# Side-chain replacements in an antibody Fv directed at a fuselloviral protein

## The target surface

The binder covers a surface built from loops, strands and a helical segment of a fuselloviral protein from Sulfolobaceae. Aromatic side chains lie there among both acidic and basic ones.

Target sequence: MSINKEKLGADKVIKNSLDYCDLYIIQKGDKVFLLYLFERRGYYYFKIMPEIVGKWEDCENVVYTAFGLFGFVSNQEELEQKIKEKIEVLMRNVST

Starting antibody Fv: VH: QITLKESGPTLVKPTQTLTLTCTVSGFSLTSYNVHWIRQPPGKALEWLGVIWHNGNTNYNAAFMSRLTITKDNSKNQVVLTMNNMDPVDTATYYCARSEPRDFFLDYWGQGTLVTVSS VL: DIQMTQSPSSLSASVGDRVTITCKASQDIMFLVAWYQQKPGKAPKLLIYDASYRDTGVPDRFSGSGYGTDFTFTISSLQPEDIATYFCQQDRRRRLTFGQGTKLEIK

Numbering is sequential along each chain and follows no antibody scheme. Binder residues are labelled heavy-chain or light-chain, and residues without a chain label belong to the target.

In the starting design, the heavy chain meets the stretch from Leu18 to Asp22. Light-chain CDR-L1 lies across Tyr43, Tyr45 and Phe70 on the strands and reaches Val63 and Tyr64 on the helical segment, which CDR-L3 also contacts. The loop residues Arg40 and Arg41 face CDR-L2 and its neighbours.

All structures, and all gains, losses and neutral effects described here, are computational estimates rather than measurements. Each round makes one replacement in the parent, meaning the best design so far, and only an improved variant becomes the next parent.

## CDR-L3 at the helical segment

Round 1 changes light-chain arginine 92 to tyrosine. Owing to this replacement, the complex is predicted to weaken. In the parent, light-chain Arg92 rests against Tyr64, an arrangement that suits a flexible, positively charged side chain beside an aromatic ring. The variant cannot be placed reliably on the target, so it is only an inference that a rigid, neutral ring fits this space less well. The parent is retained.

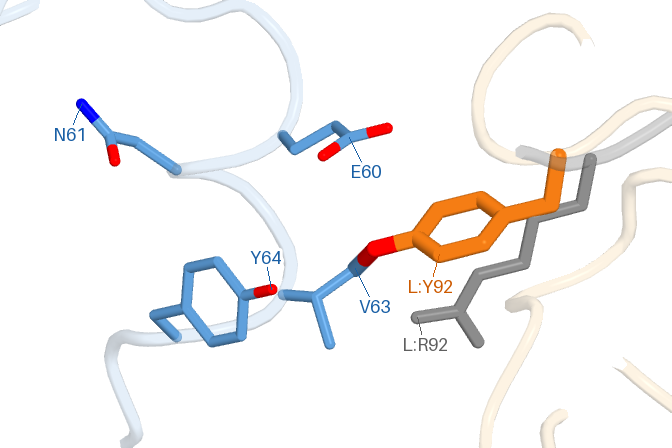
Light-chain arginine 92 to tyrosine, with the old side chain in gray, the new one in orange, and target Glu60, Asn61, Val63 and Tyr64 in blue. Each close-up shows one of several predicted models, with close polar atoms joined by dashes; the text follows the consensus of the predictions, so the two can differ.

In round 2, changing light-chain arginine 93 to lysine should make binding no different. The arginine hydrogen-bonds to Asn61, whereas the lysine lies against Glu60 and forms a salt bridge with it. Elsewhere, heavy-chain Glu99 and heavy-chain Asp106 gain salt bridges to Arg41, and heavy-chain Arg101 gains a hydrogen bond to the Cys21 backbone. Either basic residue evidently finds a partner on the helix, but the added contacts bring no clear advantage and the arginine stays.

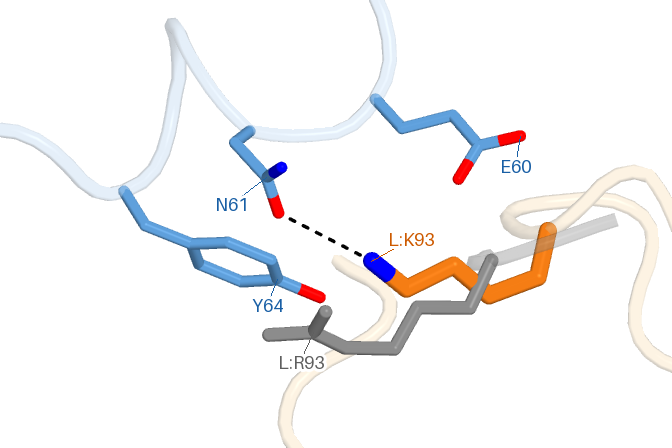
Light-chain arginine 93 to lysine, beside target Glu60, Asn61 and Tyr64.

## CDR-L1 on the aromatic patch

Round 3 modifies the binder by changing light-chain phenylalanine 31 to threonine, and its predicted affinity falls sharply. The parent's phenyl ring nestles among Tyr43, Tyr45 and Phe70, while the variant has no dependable bound structure. A small, partly polar side chain probably cannot cover this broad aromatic surface. The replacement is dropped.

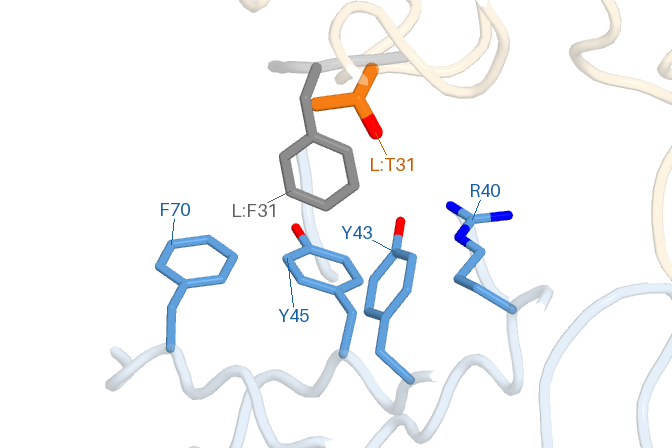
Light-chain phenylalanine 31 to threonine, with target Arg40, Tyr43, Tyr45 and Phe70.

Round 4 changes light-chain methionine 30 to valine, and the modelled complex weakens greatly as a result. Methionine extends to Tyr45, Val63, Tyr64 and Phe70, spanning strands and helix. The variant's position on the target is uncertain. Because valine is also hydrophobic, the likely deficit is reach and flexibility, which a short, branched side chain lacks. Methionine is kept.

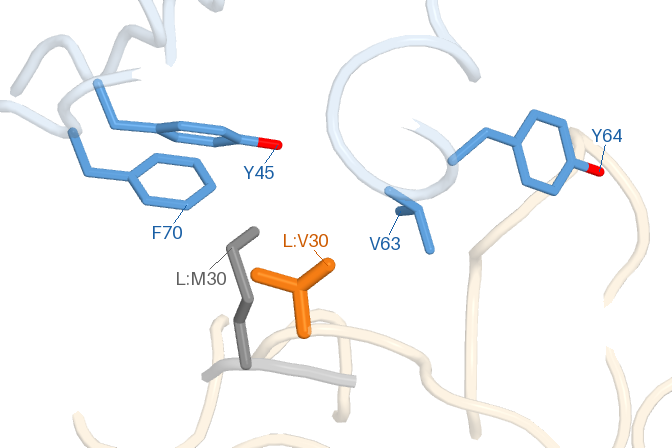
Light-chain methionine 30 to valine, with target Tyr45, Val63, Tyr64 and Phe70.

In round 5, changing light-chain isoleucine 29 to threonine is expected to leave binding much the same. Both side chains only graze Tyr64, which may explain why added polarity is tolerated. Heavy-chain Asp106 pairs with Arg41 and light-chain Phe31 reaches Phe72, while heavy-chain Asp102 loses contact with Arg40. The parent is unchanged.

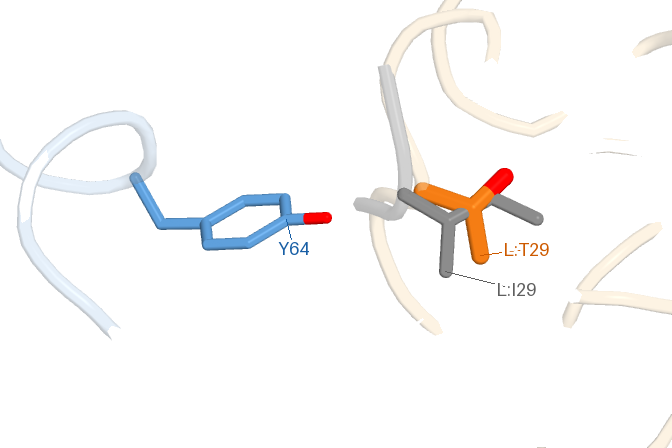
Light-chain isoleucine 29 to threonine, near target Tyr64.

Round 6 takes light-chain phenylalanine 31 to tyrosine, and computed affinity drops steeply. No reliable arrangement emerges to replace the parent's packing against Tyr43, Tyr45 and Phe70. Tyrosine adds only a hydroxyl, which may be crowded or buried without a partner. Together with the threonine result, this suggests that the site favors a ring with a nonpolar tip. Phenylalanine remains.

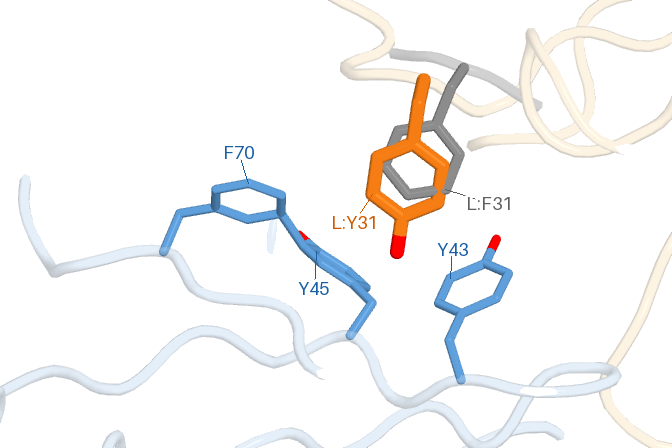
Light-chain phenylalanine 31 to tyrosine, among target Tyr43, Tyr45 and Phe70.

## CDR-L2 and the adjoining framework

Round 7 changes light-chain aspartate 50 to asparagine. Owing to this replacement, the complex is predicted to become far weaker. The aspartate forms a salt bridge with Arg40, and it both hydrogen-bonds to Tyr43 and lies against it. Asparagine has a similar shape but is neutral, with a hydrogen-bond donor in place of one oxygen. Without a trustworthy model of the bound variant, the contacts do not show which difference matters. The parent stands.

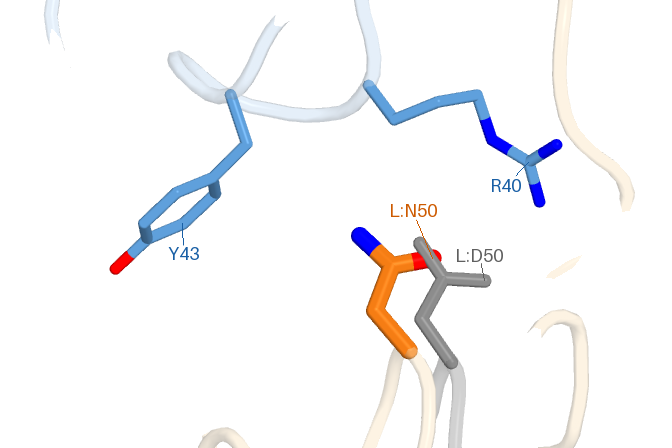
Light-chain aspartate 50 to asparagine, with target Arg40 and Tyr43.

In round 8, changing light-chain tyrosine 49 to aspartate should make binding much weaker. This framework tyrosine lies along Arg41 and hydrogen-bonds to its backbone. An acid might seem a natural partner for arginine, yet the variant settles into no convincing binding mode. The ring's flat surface is probably worth more here than a negative charge, and the tyrosine is retained.

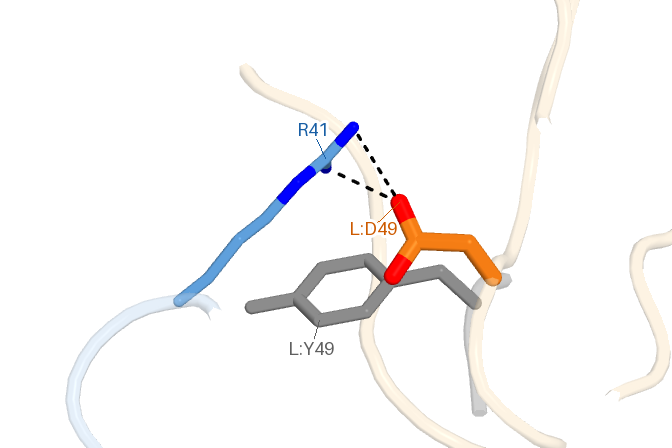
Light-chain tyrosine 49 to aspartate, beside target Arg41.

## CDR-H3 at the Leu18 to Asp22 stretch

Round 9 modifies the binder by changing heavy-chain proline 100 to lysine, and predicted affinity holds steady. Proline makes only glancing contact with Asp19, and lysine finds no lasting partner on the target. Heavy-chain Asp106 again gains a salt bridge to Arg41. The replaced side chain appears to contribute little directly, and the lysine is not carried forward.

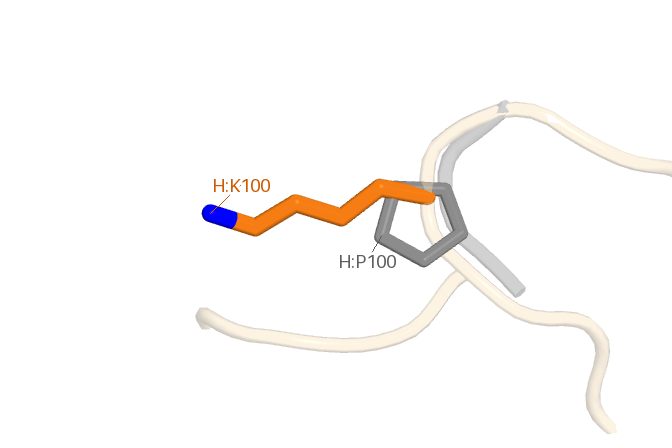
Heavy-chain proline 100 to lysine, with no target residue close enough to be drawn.

Round 10 changes heavy-chain arginine 101 to proline, and in consequence the modelled complex weakens severely. The arginine hydrogen-bonds to the Leu18 backbone, lies over Tyr20 and Cys21, and pairs with Asp22. Proline has neither the reach nor the charge for this role and may also distort the loop, although the variant's bound structure is too uncertain to tell. Arginine stays.

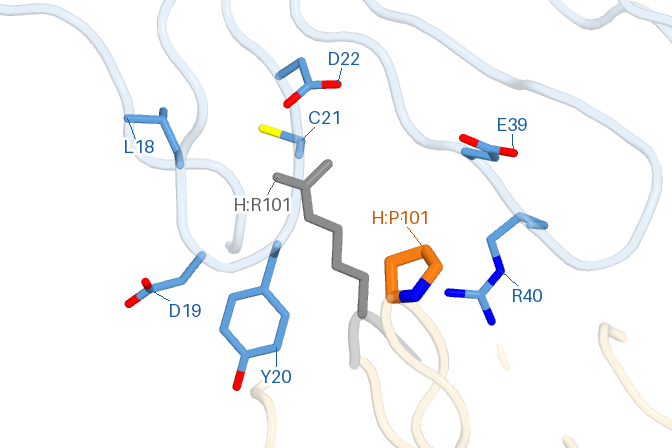
Heavy-chain arginine 101 to proline, superimposed on the parent's pose, with target Leu18 through Asp22, Glu39 and Arg40.

## The light chain around Arg40 and Arg41

In round 11, changing light-chain tyrosine 49 to phenylalanine should make little difference to binding. The ring still rests on Arg41, but the hydrogen bond to its backbone disappears with the hydroxyl. Heavy-chain Asp106 gains a salt bridge to the same arginine. Set beside the aspartate variant, this points to the ring as the important feature. The parent is kept.

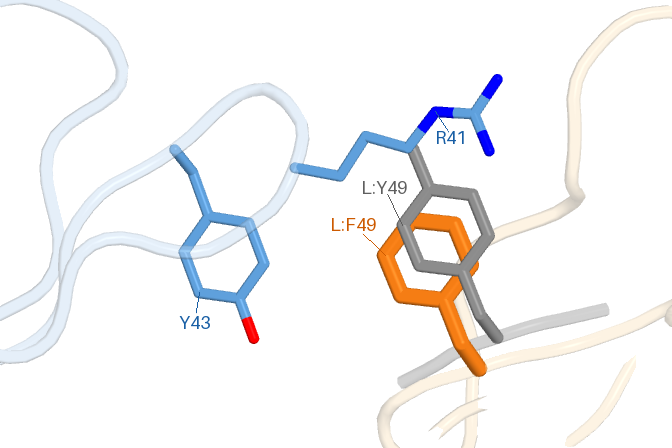
Light-chain tyrosine 49 to phenylalanine, with target Arg41 and Tyr43.

Round 12 takes light-chain leucine 32 to valine in CDR-L1, and computed affinity stays about level. Leucine brushes Arg40, Tyr45 and Tyr64, while the smaller valine brushes only Arg40. Heavy-chain Asp106 pairs with Arg41, and heavy-chain Asp102 no longer rests on Arg40. Trimming such marginal contacts appears to cost little, and the variant is set aside.

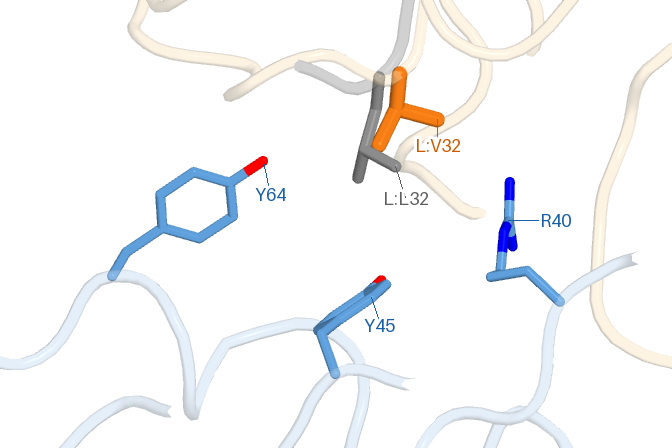
Light-chain leucine 32 to valine, with target Arg40, Tyr45 and Tyr64.

Round 13 changes light-chain aspartate 50 to serine. With this replacement, the complex is predicted to remain about as stable as before. Serine gives up the salt bridge to Arg40 but preserves the hydrogen bond and packing with Tyr43, and light-chain Phe31 gains contact with Phe72. Loss of charge alone therefore seems unable to explain the asparagine result. The parent keeps its aspartate.

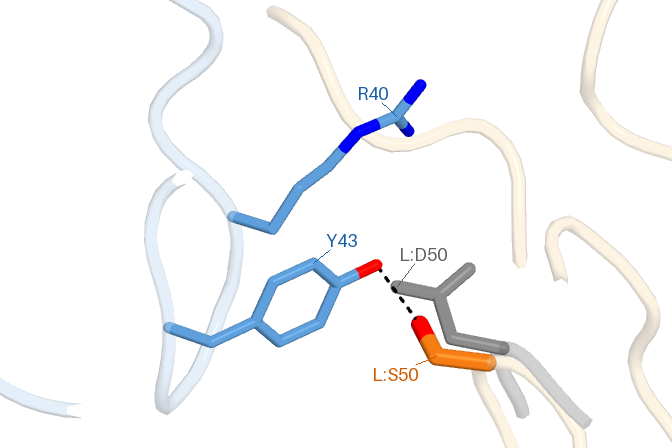
Light-chain aspartate 50 to serine, with target Arg40 and Tyr43.

In round 14, changing light-chain tyrosine 49 to glutamate is expected to make binding far weaker. The ring that supports Arg41 is gone, and the variant cannot be positioned with confidence. Since the longer acid also fares badly, short reach is unlikely to be aspartate's only problem. The series suggests a need for an aromatic surface, or an intolerance of more negative charge near the acidic CDR-L2. Tyrosine remains.

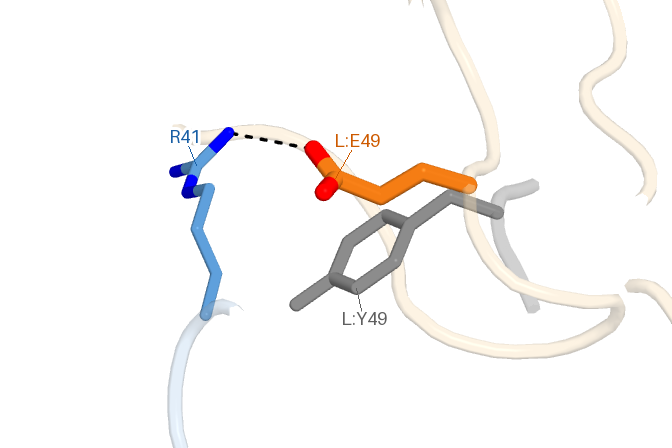
Light-chain tyrosine 49 to glutamate, beside target Arg41.

Round 15 modifies the binder by changing light-chain aspartate 50 to glycine, and its predicted affinity is essentially unchanged. Glycine loses the salt bridge to Arg40 and keeps only faint contact with Tyr43. Other contacts may compensate: heavy-chain Asp106 pairs with Arg41, light-chain Phe31 meets Phe72, and light-chain Arg92 hydrogen-bonds to Tyr64. The side chain thus looks dispensable, implying a penalty particular to asparagine that the contacts leave unexplained. The parent is retained.

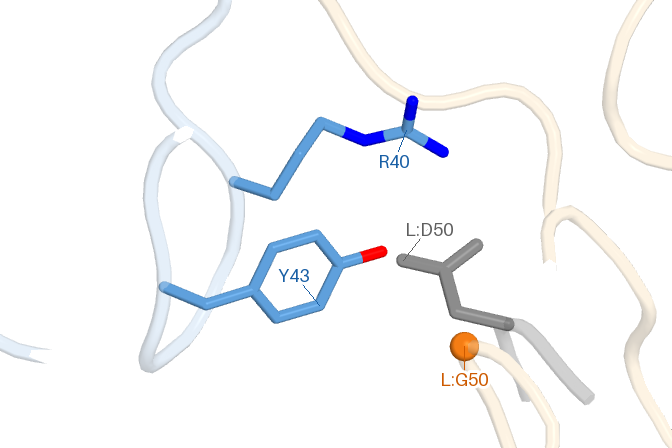
Light-chain aspartate 50 to glycine, with target Arg40 and Tyr43.

Round 16 changes light-chain leucine 32 to isoleucine. Owing to this replacement, the complex is predicted to strengthen. Like leucine, isoleucine only skims Arg40 and Tyr45, and it no longer reaches Tyr64, so its own contacts do not explain the gain.

The larger changes occur elsewhere. Arg41 gains salt bridges with heavy-chain Asp102 and heavy-chain Asp106, plus a hydrogen bond to the backbone of heavy-chain Phe104, while losing its bridge to light-chain Asp55. Arg40 loses its packing with heavy-chain Asp102 and its bridge to light-chain Asp91. The altered branching may shift how the antibody loops settle around these arginines. This variant becomes the parent.

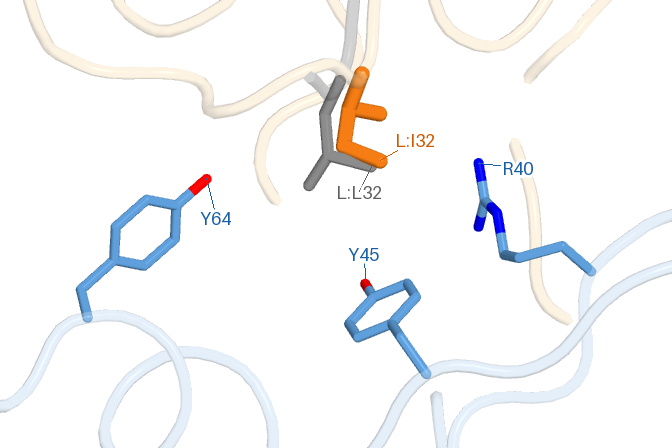
Light-chain leucine 32 to isoleucine, with target Arg40, Tyr45 and Tyr64.

## CDR-H3 beside Arg40 and Arg41

In round 17, changing heavy-chain aspartate 102 to leucine in the new parent should make binding tighter. The aspartate's salt bridge with Arg41 gives way to leucine packing against Arg40. Arg41 regains light-chain Asp55 as a partner, loses contact with heavy-chain Glu99, and exchanges its hydrogen bond to heavy-chain Phe104 for packing against that residue. Relative to the parent, light-chain Arg94 also gains a salt bridge with Glu60.

Arginine has a hydrocarbon stem as well as a charged tip. Leucine plausibly makes use of that surface while nearby acids on the binder balance the charge. The replacement is kept.

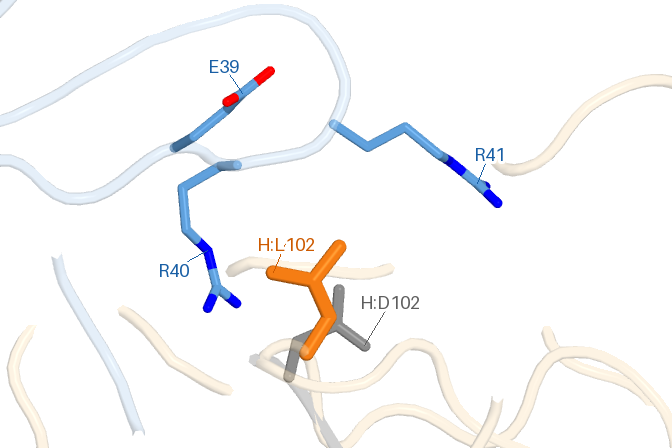
Heavy-chain aspartate 102 to leucine, with target Glu39, Arg40 and Arg41.

## The interface as a whole

The best design combines light-chain leucine 32 to isoleucine with heavy-chain aspartate 102 to leucine. It is predicted to bind far better than the starting design, with moderate confidence in the modelled interface.

Final sequence: VH: QITLKESGPTLVKPTQTLTLTCTVSGFSLTSYNVHWIRQPPGKALEWLGVIWHNGNTNYNAAFMSRLTITKDNSKNQVVLTMNNMDPVDTATYYCARSEPRLFFLDYWGQGTLVTVSS VL: DIQMTQSPSSLSASVGDRVTITCKASQDIMFIVAWYQQKPGKAPKLLIYDASYRDTGVPDRFSGSGYGTDFTFTISSLQPEDIATYFCQQDRRRRLTFGQGTKLEIK

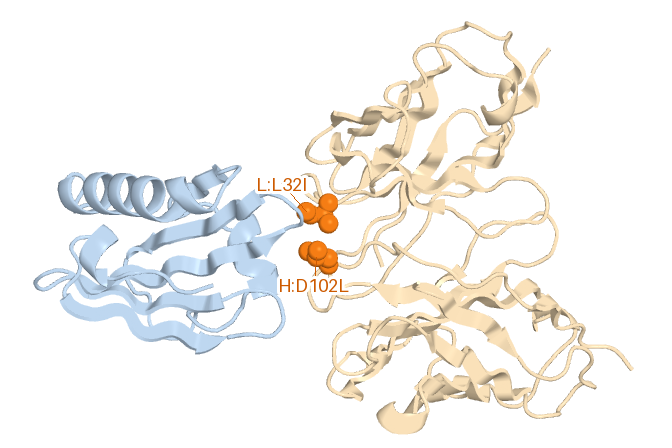
The whole final complex, with the target in pale blue, the binder in pale orange, and the side chains that differ from the start as orange spheres.

On the target's aromatic patch, the predictions favor a long, flexible, nonpolar side chain at light-chain position 30 and an unsubstituted phenyl ring at light-chain position 31. They favor arginine at heavy-chain position 101, where it engages the target backbone and Asp22, and at light-chain position 92 against Tyr64, although each is compared with only one alternative.

Around Arg40 and Arg41, shape and packing appear to matter more than added negative charge. The preferred residues are tyrosine or phenylalanine at light-chain position 49, isoleucine at light-chain position 32, and leucine at heavy-chain position 102, the last tested only alongside that isoleucine. An extra salt bridge is a poor guide by itself, since the one from heavy-chain Asp106 appears in many neutral variants.

Light-chain position 50 tolerates aspartate, serine or glycine. Threonine at light-chain position 29 and lysine at light-chain position 93 or heavy-chain position 100 also make little predicted difference. In the light chain, the predictions disfavor valine at 30, threonine or tyrosine at 31, either acid at 49, asparagine at 50 and tyrosine at 92; in the heavy chain, they disfavor proline at 101.